# Fitting a minibinder to an extended loop of a beta flower domain

A long loop that alternates greasy side chains with lysine and arginine poses a mixed chemical problem: a partner has to cover hydrocarbon while accommodating charges and exposed backbone. That is the site here, on a 4-fold beta flower domain-containing protein from Pseudomonadota. The binder is a helical, 85-residue miniprotein that meets it with helices 1 and 3. All structures and binding effects here are computed, not measured.

Target: MTFSFYDKNGRAYAYSDDGVHIYTYVGKPIGYIHDESIYSISGKHIGYFNKGSLLDANGNTLLFTEKSSSGPLKPIRQLKPIKGIKQIMPIKGIRQIRPIKPITSLGWSSQTPESIFE

Starting binder: SRAERIRAAMRTLRGNRERILRRIDATFDAGYRRQVRELPPAIRRDPRAMRAMRAALEEEKRGNKEFYESDLARILRMLEAALAA

Here is the predicted structure of the unmutated complex.
Amino acid sequence: MTFSFYDKNGRAYAYSDDGVHIYTYVGKPIGYIHDESIYSISGKHIGYFNKGSLLDANGNTLLFTEKSSSGPLKPIRQLKPIKGIKQIMPIKGIRQIRPIKPITSLGWSSQTPESIFE
Amino acid sequence: SRAERIRAAMRTLRGNRERILRRIDATFDAGYRRQVRELPPAIRRDPRAMRAMRAALEEEKRGNKEFYESDLARILRMLEAALAA
């Protein structure tokens, strides 16, 4: 039900309490899970949510969750921050058409979560 | 050779296991101390709240160790399969 998204340094970047909506730890809504993918609030396709990890367009791991069973050997997860008060979820934009799913790799994405979430 | 590099990687991964498990404890203890320093005094003085926070910490440590063990086993199986190919 609830899980966190960790970056390649083991820092908890974001979380979901309902398995759908994604917030940063200061309470900012940044996206949602739909049909094995993650989209931004504006409807931009961020990546594939596969076997508990968020993959970029090249199949490299951007973020992983406690349920991840794929990708590189994960770092030690750091203690989660205390959650801030959630902001009101905005009206979602129209989703982009989902791209062709990439081959999963054992690599880490070169992109940062901050750069790809709007 | 490729096989020797794979075997060396497997030895390294297995050899690091105990150190990584200890580091998980240290990482979580350090994070916990930081969060406790920022608690309101009323919460810090509440023994029920502090027991609950400590229990949650220990469960997070246990969960992280189990996750690491599972992840390690997965990678070792992949390396074993690579040796068999």

Each variant makes one swap in the current lead, initially the starting binder, and is judged against it.

## D71N

Binder D71, on helix 3, touches target L73, salt-bridges to K74 and hydrogen-bonds to that lysine's backbone. When D71N is modeled, the complex is destabilized. The binder cannot be placed reliably, so the new contacts are unknown. Asparagine keeps the shape but drops the charge, suggesting that the salt bridge matters.

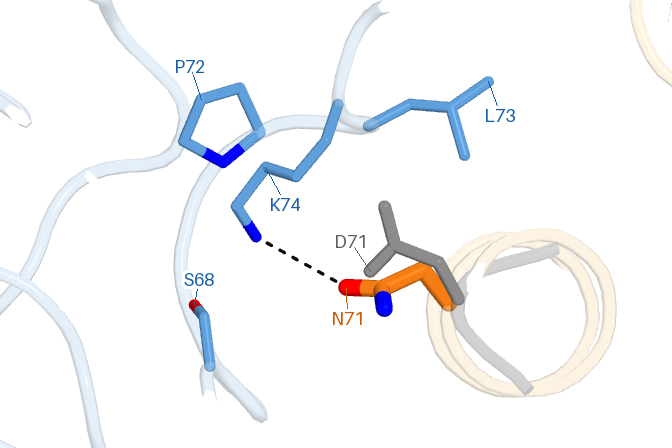
D71N near target L73 and K74, with the old side chain gray, the new one orange and target residues blue. Throughout, dashed lines are the polar contacts of just the one model drawn; the discussion ignores those that don't recur across predictions.

## D71I

Next, a branched hydrocarbon replaces the same aspartate facing target K74. With D71I, predicted binding appears greatly diminished. Again no trustworthy pose emerges. Isoleucine offers neither charge nor side-chain hydrogen bonding, which may explain why it fares worse than asparagine.

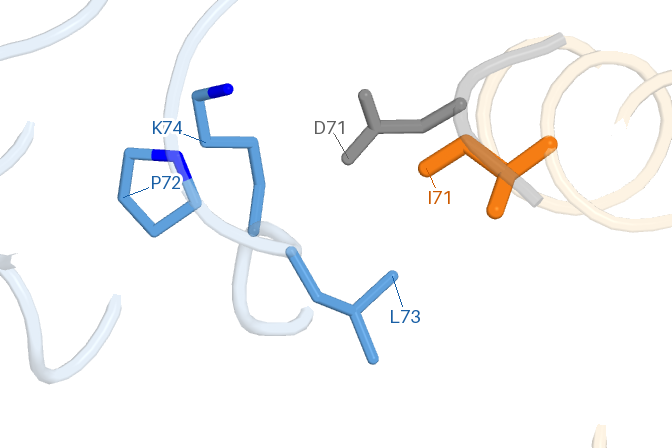
D71I beside target P72, L73 and K74.

## E60N

Binder E60, earlier on helix 3, forms a salt bridge with target K80. If E60N is tested, it should come out level with the current lead. N60 makes no steady target contact, and binder Q35 loses its hold on target L79 and K80. This salt bridge seems dispensable, perhaps because water competes for it. E60 stays.

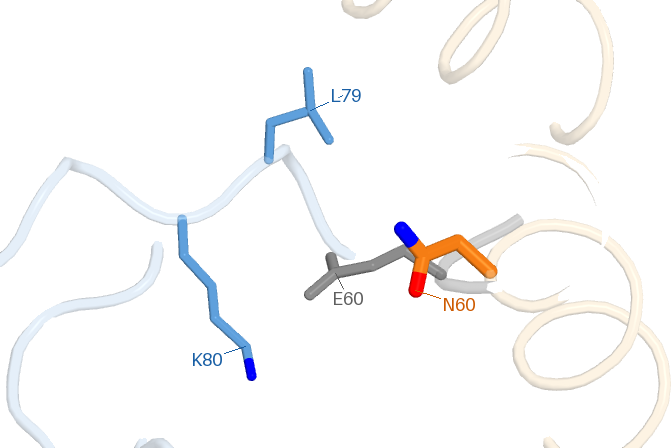
E60N near target L79 and K80.

## I75Y

Binder I75, on helix 3, rests against target L73. The I75Y form is predicted to perform far better than the current lead. Tyrosine keeps L73 and reaches P72 as well, while binder D71 shifts its packing from L73 to K74 and the E60 salt bridge disappears. Aromatic rings sit well against proline, so broader nonpolar coverage is the likely benefit. I75Y is carried forward.

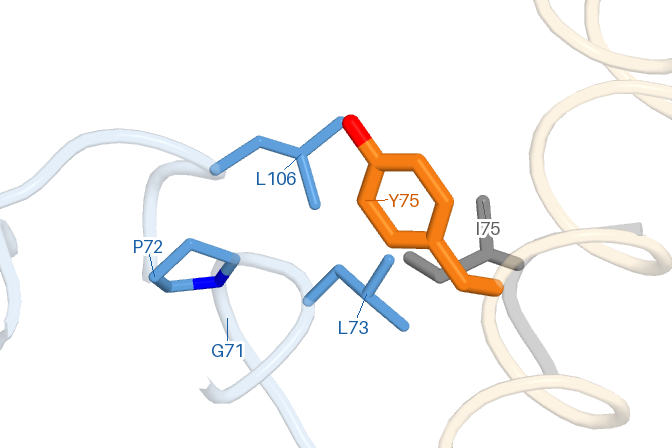
I75Y with target G71, P72, L73 and L106.

## R74S

Binder R74, on helix 3, lies along target S69 and S70 and hydrogen-bonds to the backbone of G71 and P72, close to the like charge of target K74. In terms of predicted binding, R74S is a large step backward. Serine makes no lasting contact. Arginine's reach and backbone bonds apparently outweigh any repulsion.

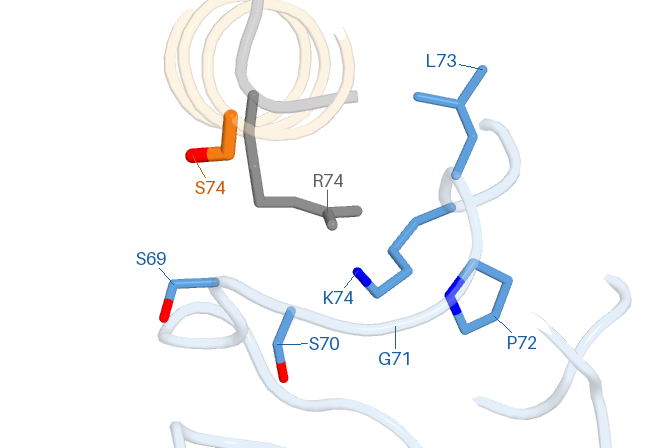
R74S along the target loop from S69 to K74.

## L57F

Binder L57, on helix 3, only grazes target L79. When L57F is modeled, the complex is stabilized. Phenylalanine settles against L79, although binder F28 loses touch with target R77. The larger ring probably closes a gap beside the target's leucine. L57F joins I75Y in the current lead.

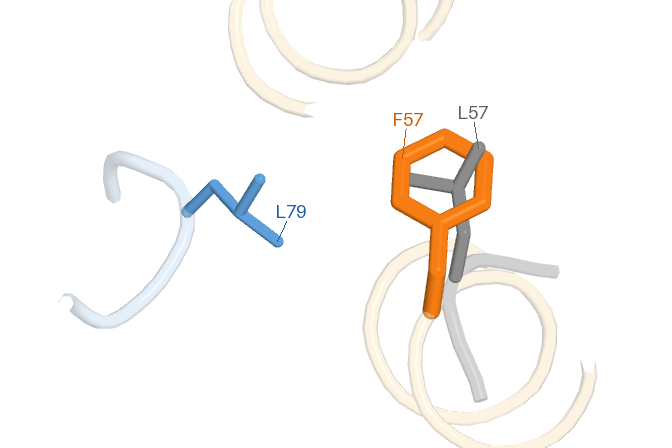
L57F next to target L79.

## R74V

Valine now replaces the binder arginine that follows target S69 through P72. In the presence of R74V, modeled binding appears sharply diminished. Only a glancing contact with S69 remains. Like serine, valine seems too short to reach the backbone carbonyls, and its side chain has no donor for them.

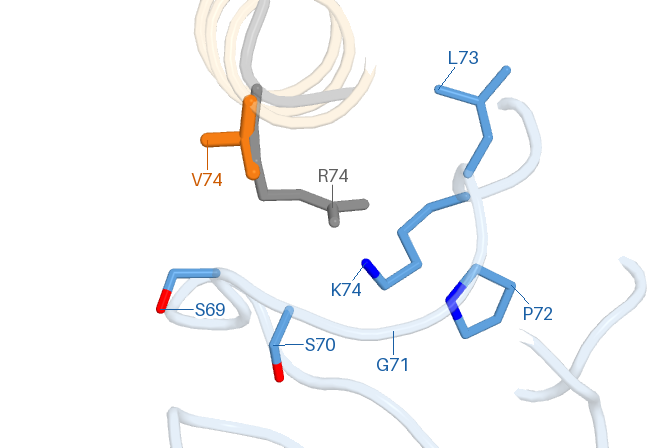
R74V facing target S69, S70, G71 and P72.

## F67E

Binder F67, on helix 3, nestles among target F64, E66, S68, K74 and R77. If F67E is tested, it should come out far behind the current lead. The binder adopts a different pose, with E67 salt-bridging to target K92 and R95. The original site probably suits a ring much better than an acid, especially with target E66 alongside.

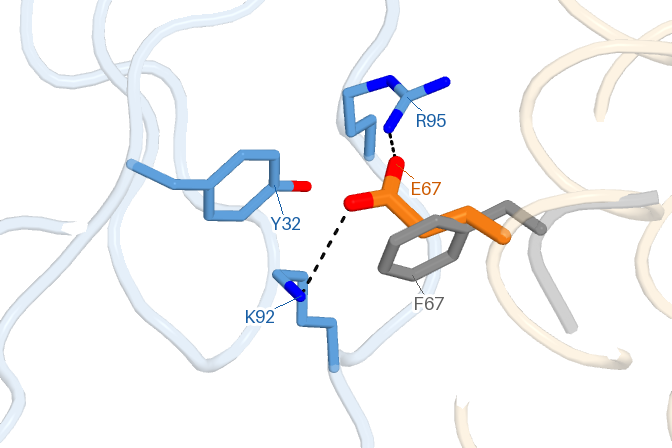
F67E with target Y32, K92 and R95, the old binder laid onto the new pose.

## M53W

Binder M53, on helix 3, just brushes target I82. The M53W form is predicted to perform on a par with the current lead. Tryptophan does lie against I82, but the added contact brings no evident gain, possibly because this end of the site is exposed. M53 is kept.

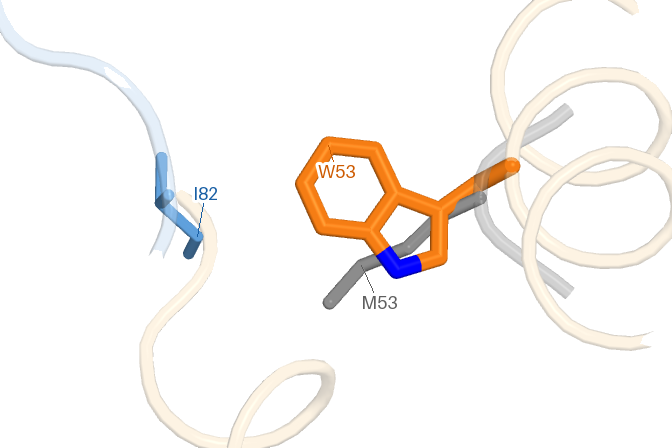
M53W beside target I82.

## F28E

Binder F28, on helix 1, covers target Q78 and L79. For predicted binding, F28E is a major step backward. Glutamate hardly reaches L79. Binder E60 regains its salt bridge but loses the contacts it has acquired with target L79 and the K80 backbone, and binder G63 loses its bond to target R77. Replacing the ring with a charge probably loosens this whole patch.

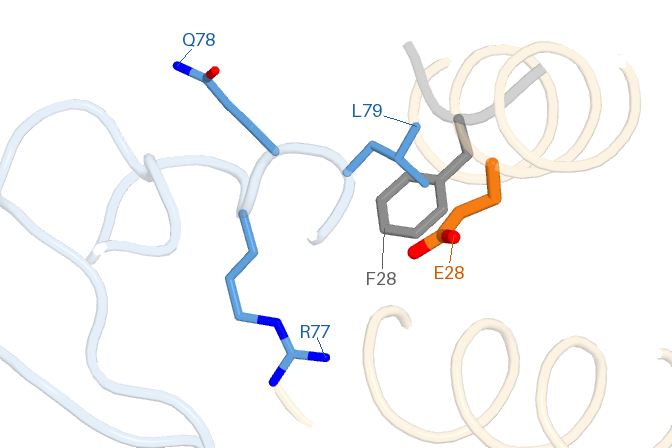
F28E near target R77, Q78 and L79.

## F67Q

Glutamine is neutral, like the binder phenylalanine it replaces between target F64, K74 and R77. When F67Q is modeled, the complex is strongly destabilized. Yet Q67 still touches target F64, E66 and K74, and hydrogen-bonds to R77 and the backbone of T65, E66 and S68. Those bonds may merely replace bonds to water, leaving the loss of aromatic surface uncompensated.

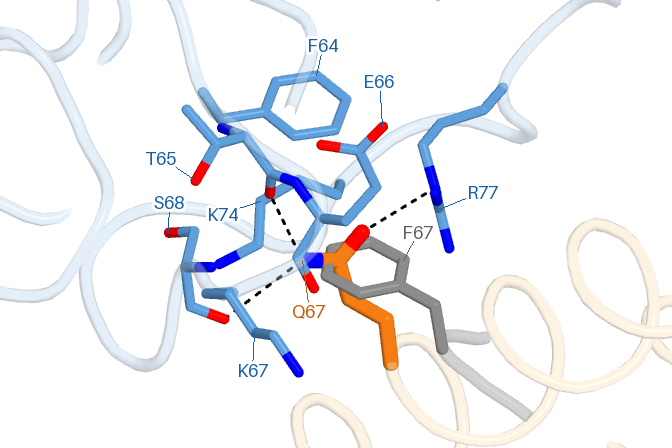
F67Q among target F64, T65, E66, S68, K74 and R77.

## G63V

Binder G63, on helix 3, makes a backbone hydrogen bond to target R77. With G63V, computed binding appears much diminished. Valine scarcely contacts R77, the bond is gone, and binder F28, E60 and F67 each lose some packing. A branched side chain probably keeps the helix from approaching closely enough.

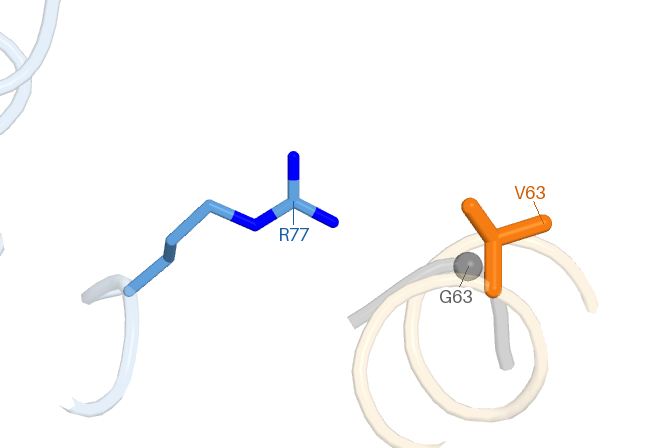
G63V opposite target R77.

## Q35Y

Binder Q35, on helix 1, touches target L79 and I82 and hydrogen-bonds to the K80 backbone. If Q35Y is tested, it should come out behind the current lead. Tyrosine only skims I82, and binder E60 also loses its backbone bond to target K80. The ring seems unable to reproduce the amide's fit.

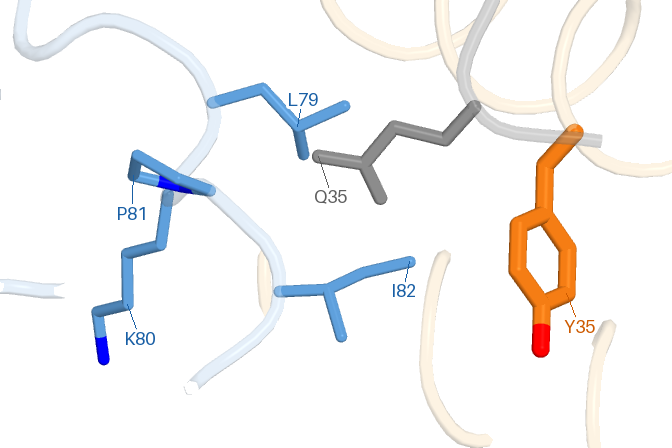
Q35Y alongside target L79, K80, P81 and I82.

## D71S

Binder D71 now engages target K74 through packing, a backbone bond and the salt bridge. The D71S form is predicted to perform far worse than the current lead. Its placement is too uncertain to read contacts from, but a small hydroxyl is presumably no substitute for the carboxylate.

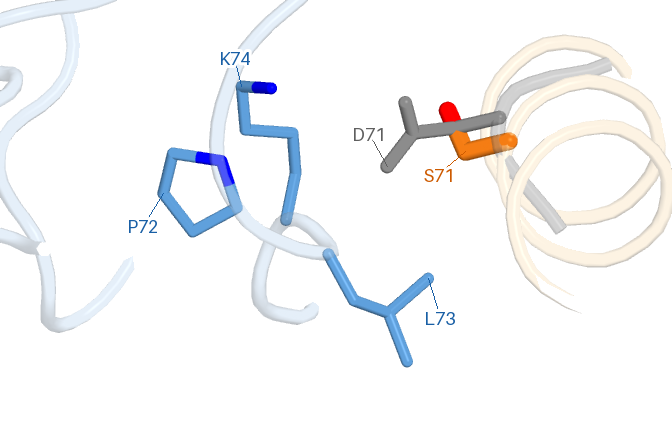
D71S near target P72, L73 and K74.

## D71Q

Glutamine puts a longer, neutral side chain in place of the binder aspartate paired with target K74. In modeled binding, D71Q is a substantial step backward. Q71 touches and hydrogen-bonds to K74 and also bonds to the target's S68 backbone, but cannot form a salt bridge. Every replacement here removes the negative charge, which looks like the common cause.

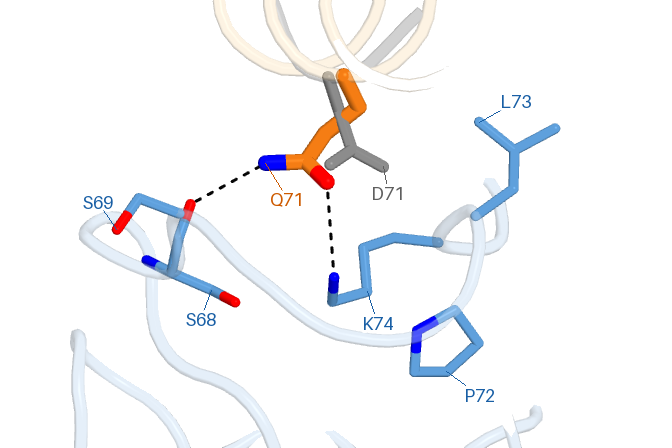
D71Q with target S68, S69 and K74.

## F67R

Arginine replaces the binder ring that touches target F64, E66, S68, K74 and R77. When F67R is modeled, the complex is severely destabilized. No dependable arrangement is found. Repulsion from the target's K74 and R77 may contribute, but lost aromatic packing better accounts for glutamate, glutamine and arginine together.

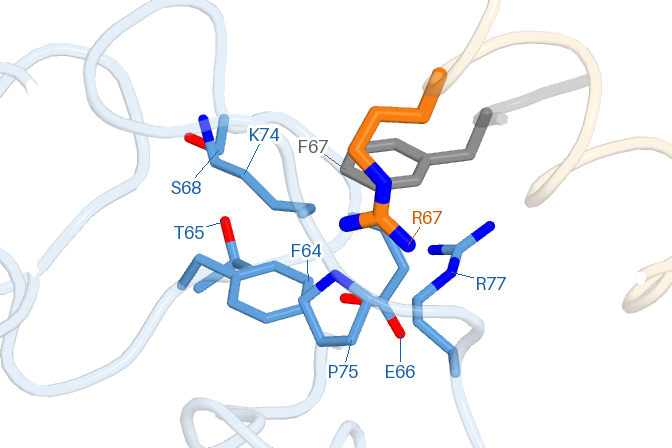
F67R among target F64, E66, K74 and R77.

## N64S

Binder N64, on helix 3, leans on target R77 and hydrogen-bonds to its backbone. In the presence of N64S, predicted binding appears enhanced. Serine makes only slight contact with R77, and the binder's G63 bond is lost, while binder F28 regains contact with that arginine. A smaller residue may let the loop settle, though the contacts do not really explain the gain. N64S is carried forward.

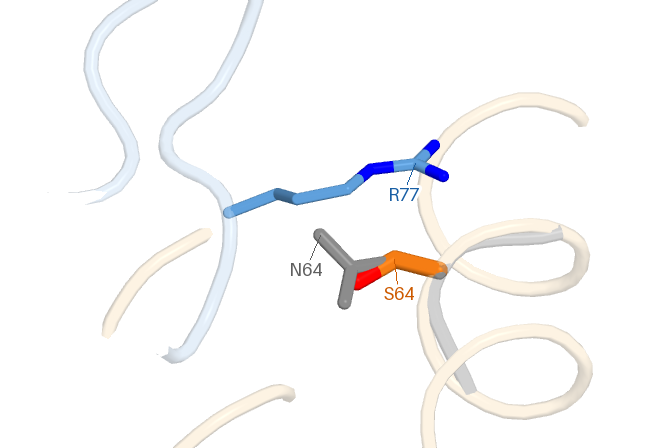
N64S beside target R77.

## F28K

Binder F28 now spans target R77, Q78 and L79. If F28K is tested, it should come out behind the current lead. Lysine keeps contact with L79 and hydrogen-bonds to the backbone of R77 and Q78. That may be why it costs less than glutamate, though neither supplies the ring's broad nonpolar face.

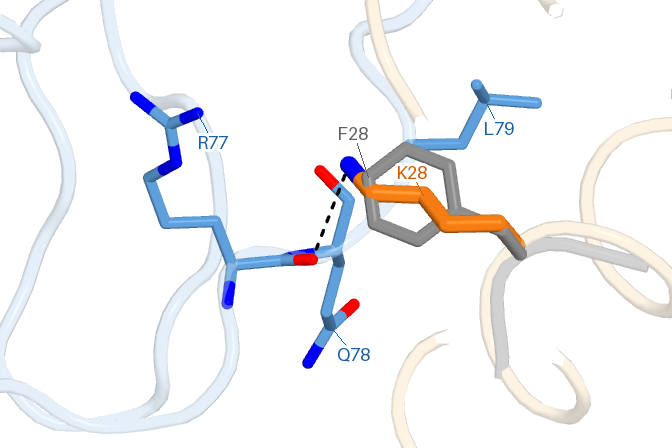
F28K against target R77, Q78 and L79.

## Q35I

Isoleucine replaces the binder glutamine that touches target L79 and I82 and bonds to the K80 backbone. The Q35I form is predicted to perform worse than the current lead. It retains L79 but gives up I82 and the hydrogen bond. Tyrosine loses that bond too, which points to the amide as the useful feature.

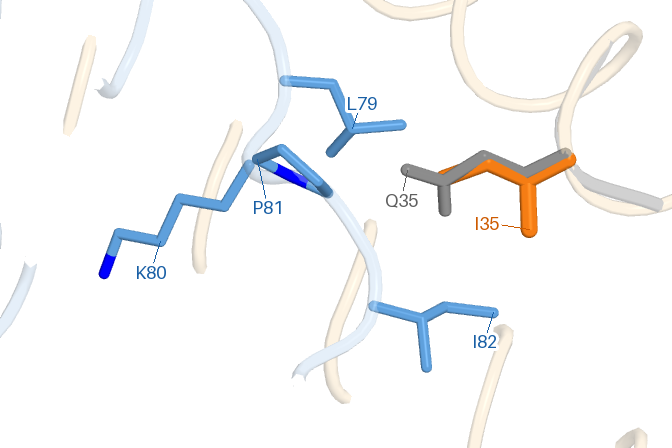
Q35I near target L79, K80 and I82.

## The resulting design

The best design overall combines L57F, N64S and I75Y. It is predicted to bind far better than the starting binder, and its interface is modeled with confidence.

Final binder: SRAERIRAAMRTLRGNRERILRRIDATFDAGYRRQVRELPPAIRRDPRAMRAMRAAFEEEKRGSKEFYESDLARYLRMLEAALAA

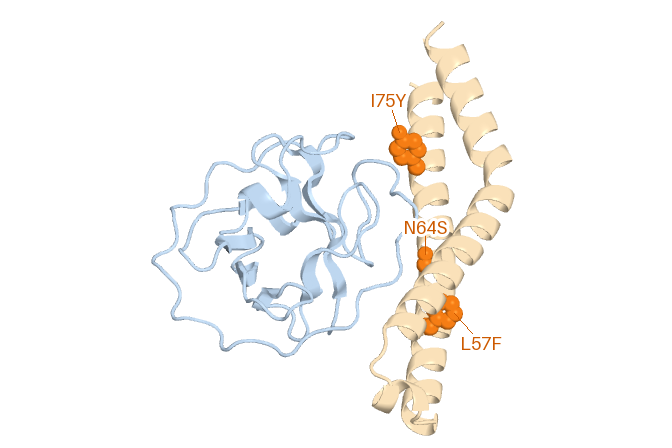
The whole final complex, with the target pale blue, the binder pale orange and side chains that differ from the start as orange spheres.

## What this target wants from a binder

The predictions favor aromatic rings against the loop's nonpolar surfaces: binder F67 among target F64, K74 and R77, binder F28 and F57 at target L79, and binder Y75 over target P72 and L73. Binder I20, R23, I24 and T27 surround target I76, and binder M78 meets target L106, but these positions remain untested.

The favored polar residues are specific. Binder D71 supplies a negative charge for target K74, binder R74 reaches the backbone of target G71 and P72, and binder Q35 offers an amide to the target's K80 backbone. Opposite target R77, small residues are preferred, with glycine at binder position 63 and serine at 64. Binder positions 53 and 60 look more tolerant.

The models argue against neutralizing binder D71, shortening R74, crowding G63 or putting hydrophobic residues in place of Q35. They also disfavor trading the rings at binder positions 28 and 67 for polar or charged side chains, even when the trade adds hydrogen bonds.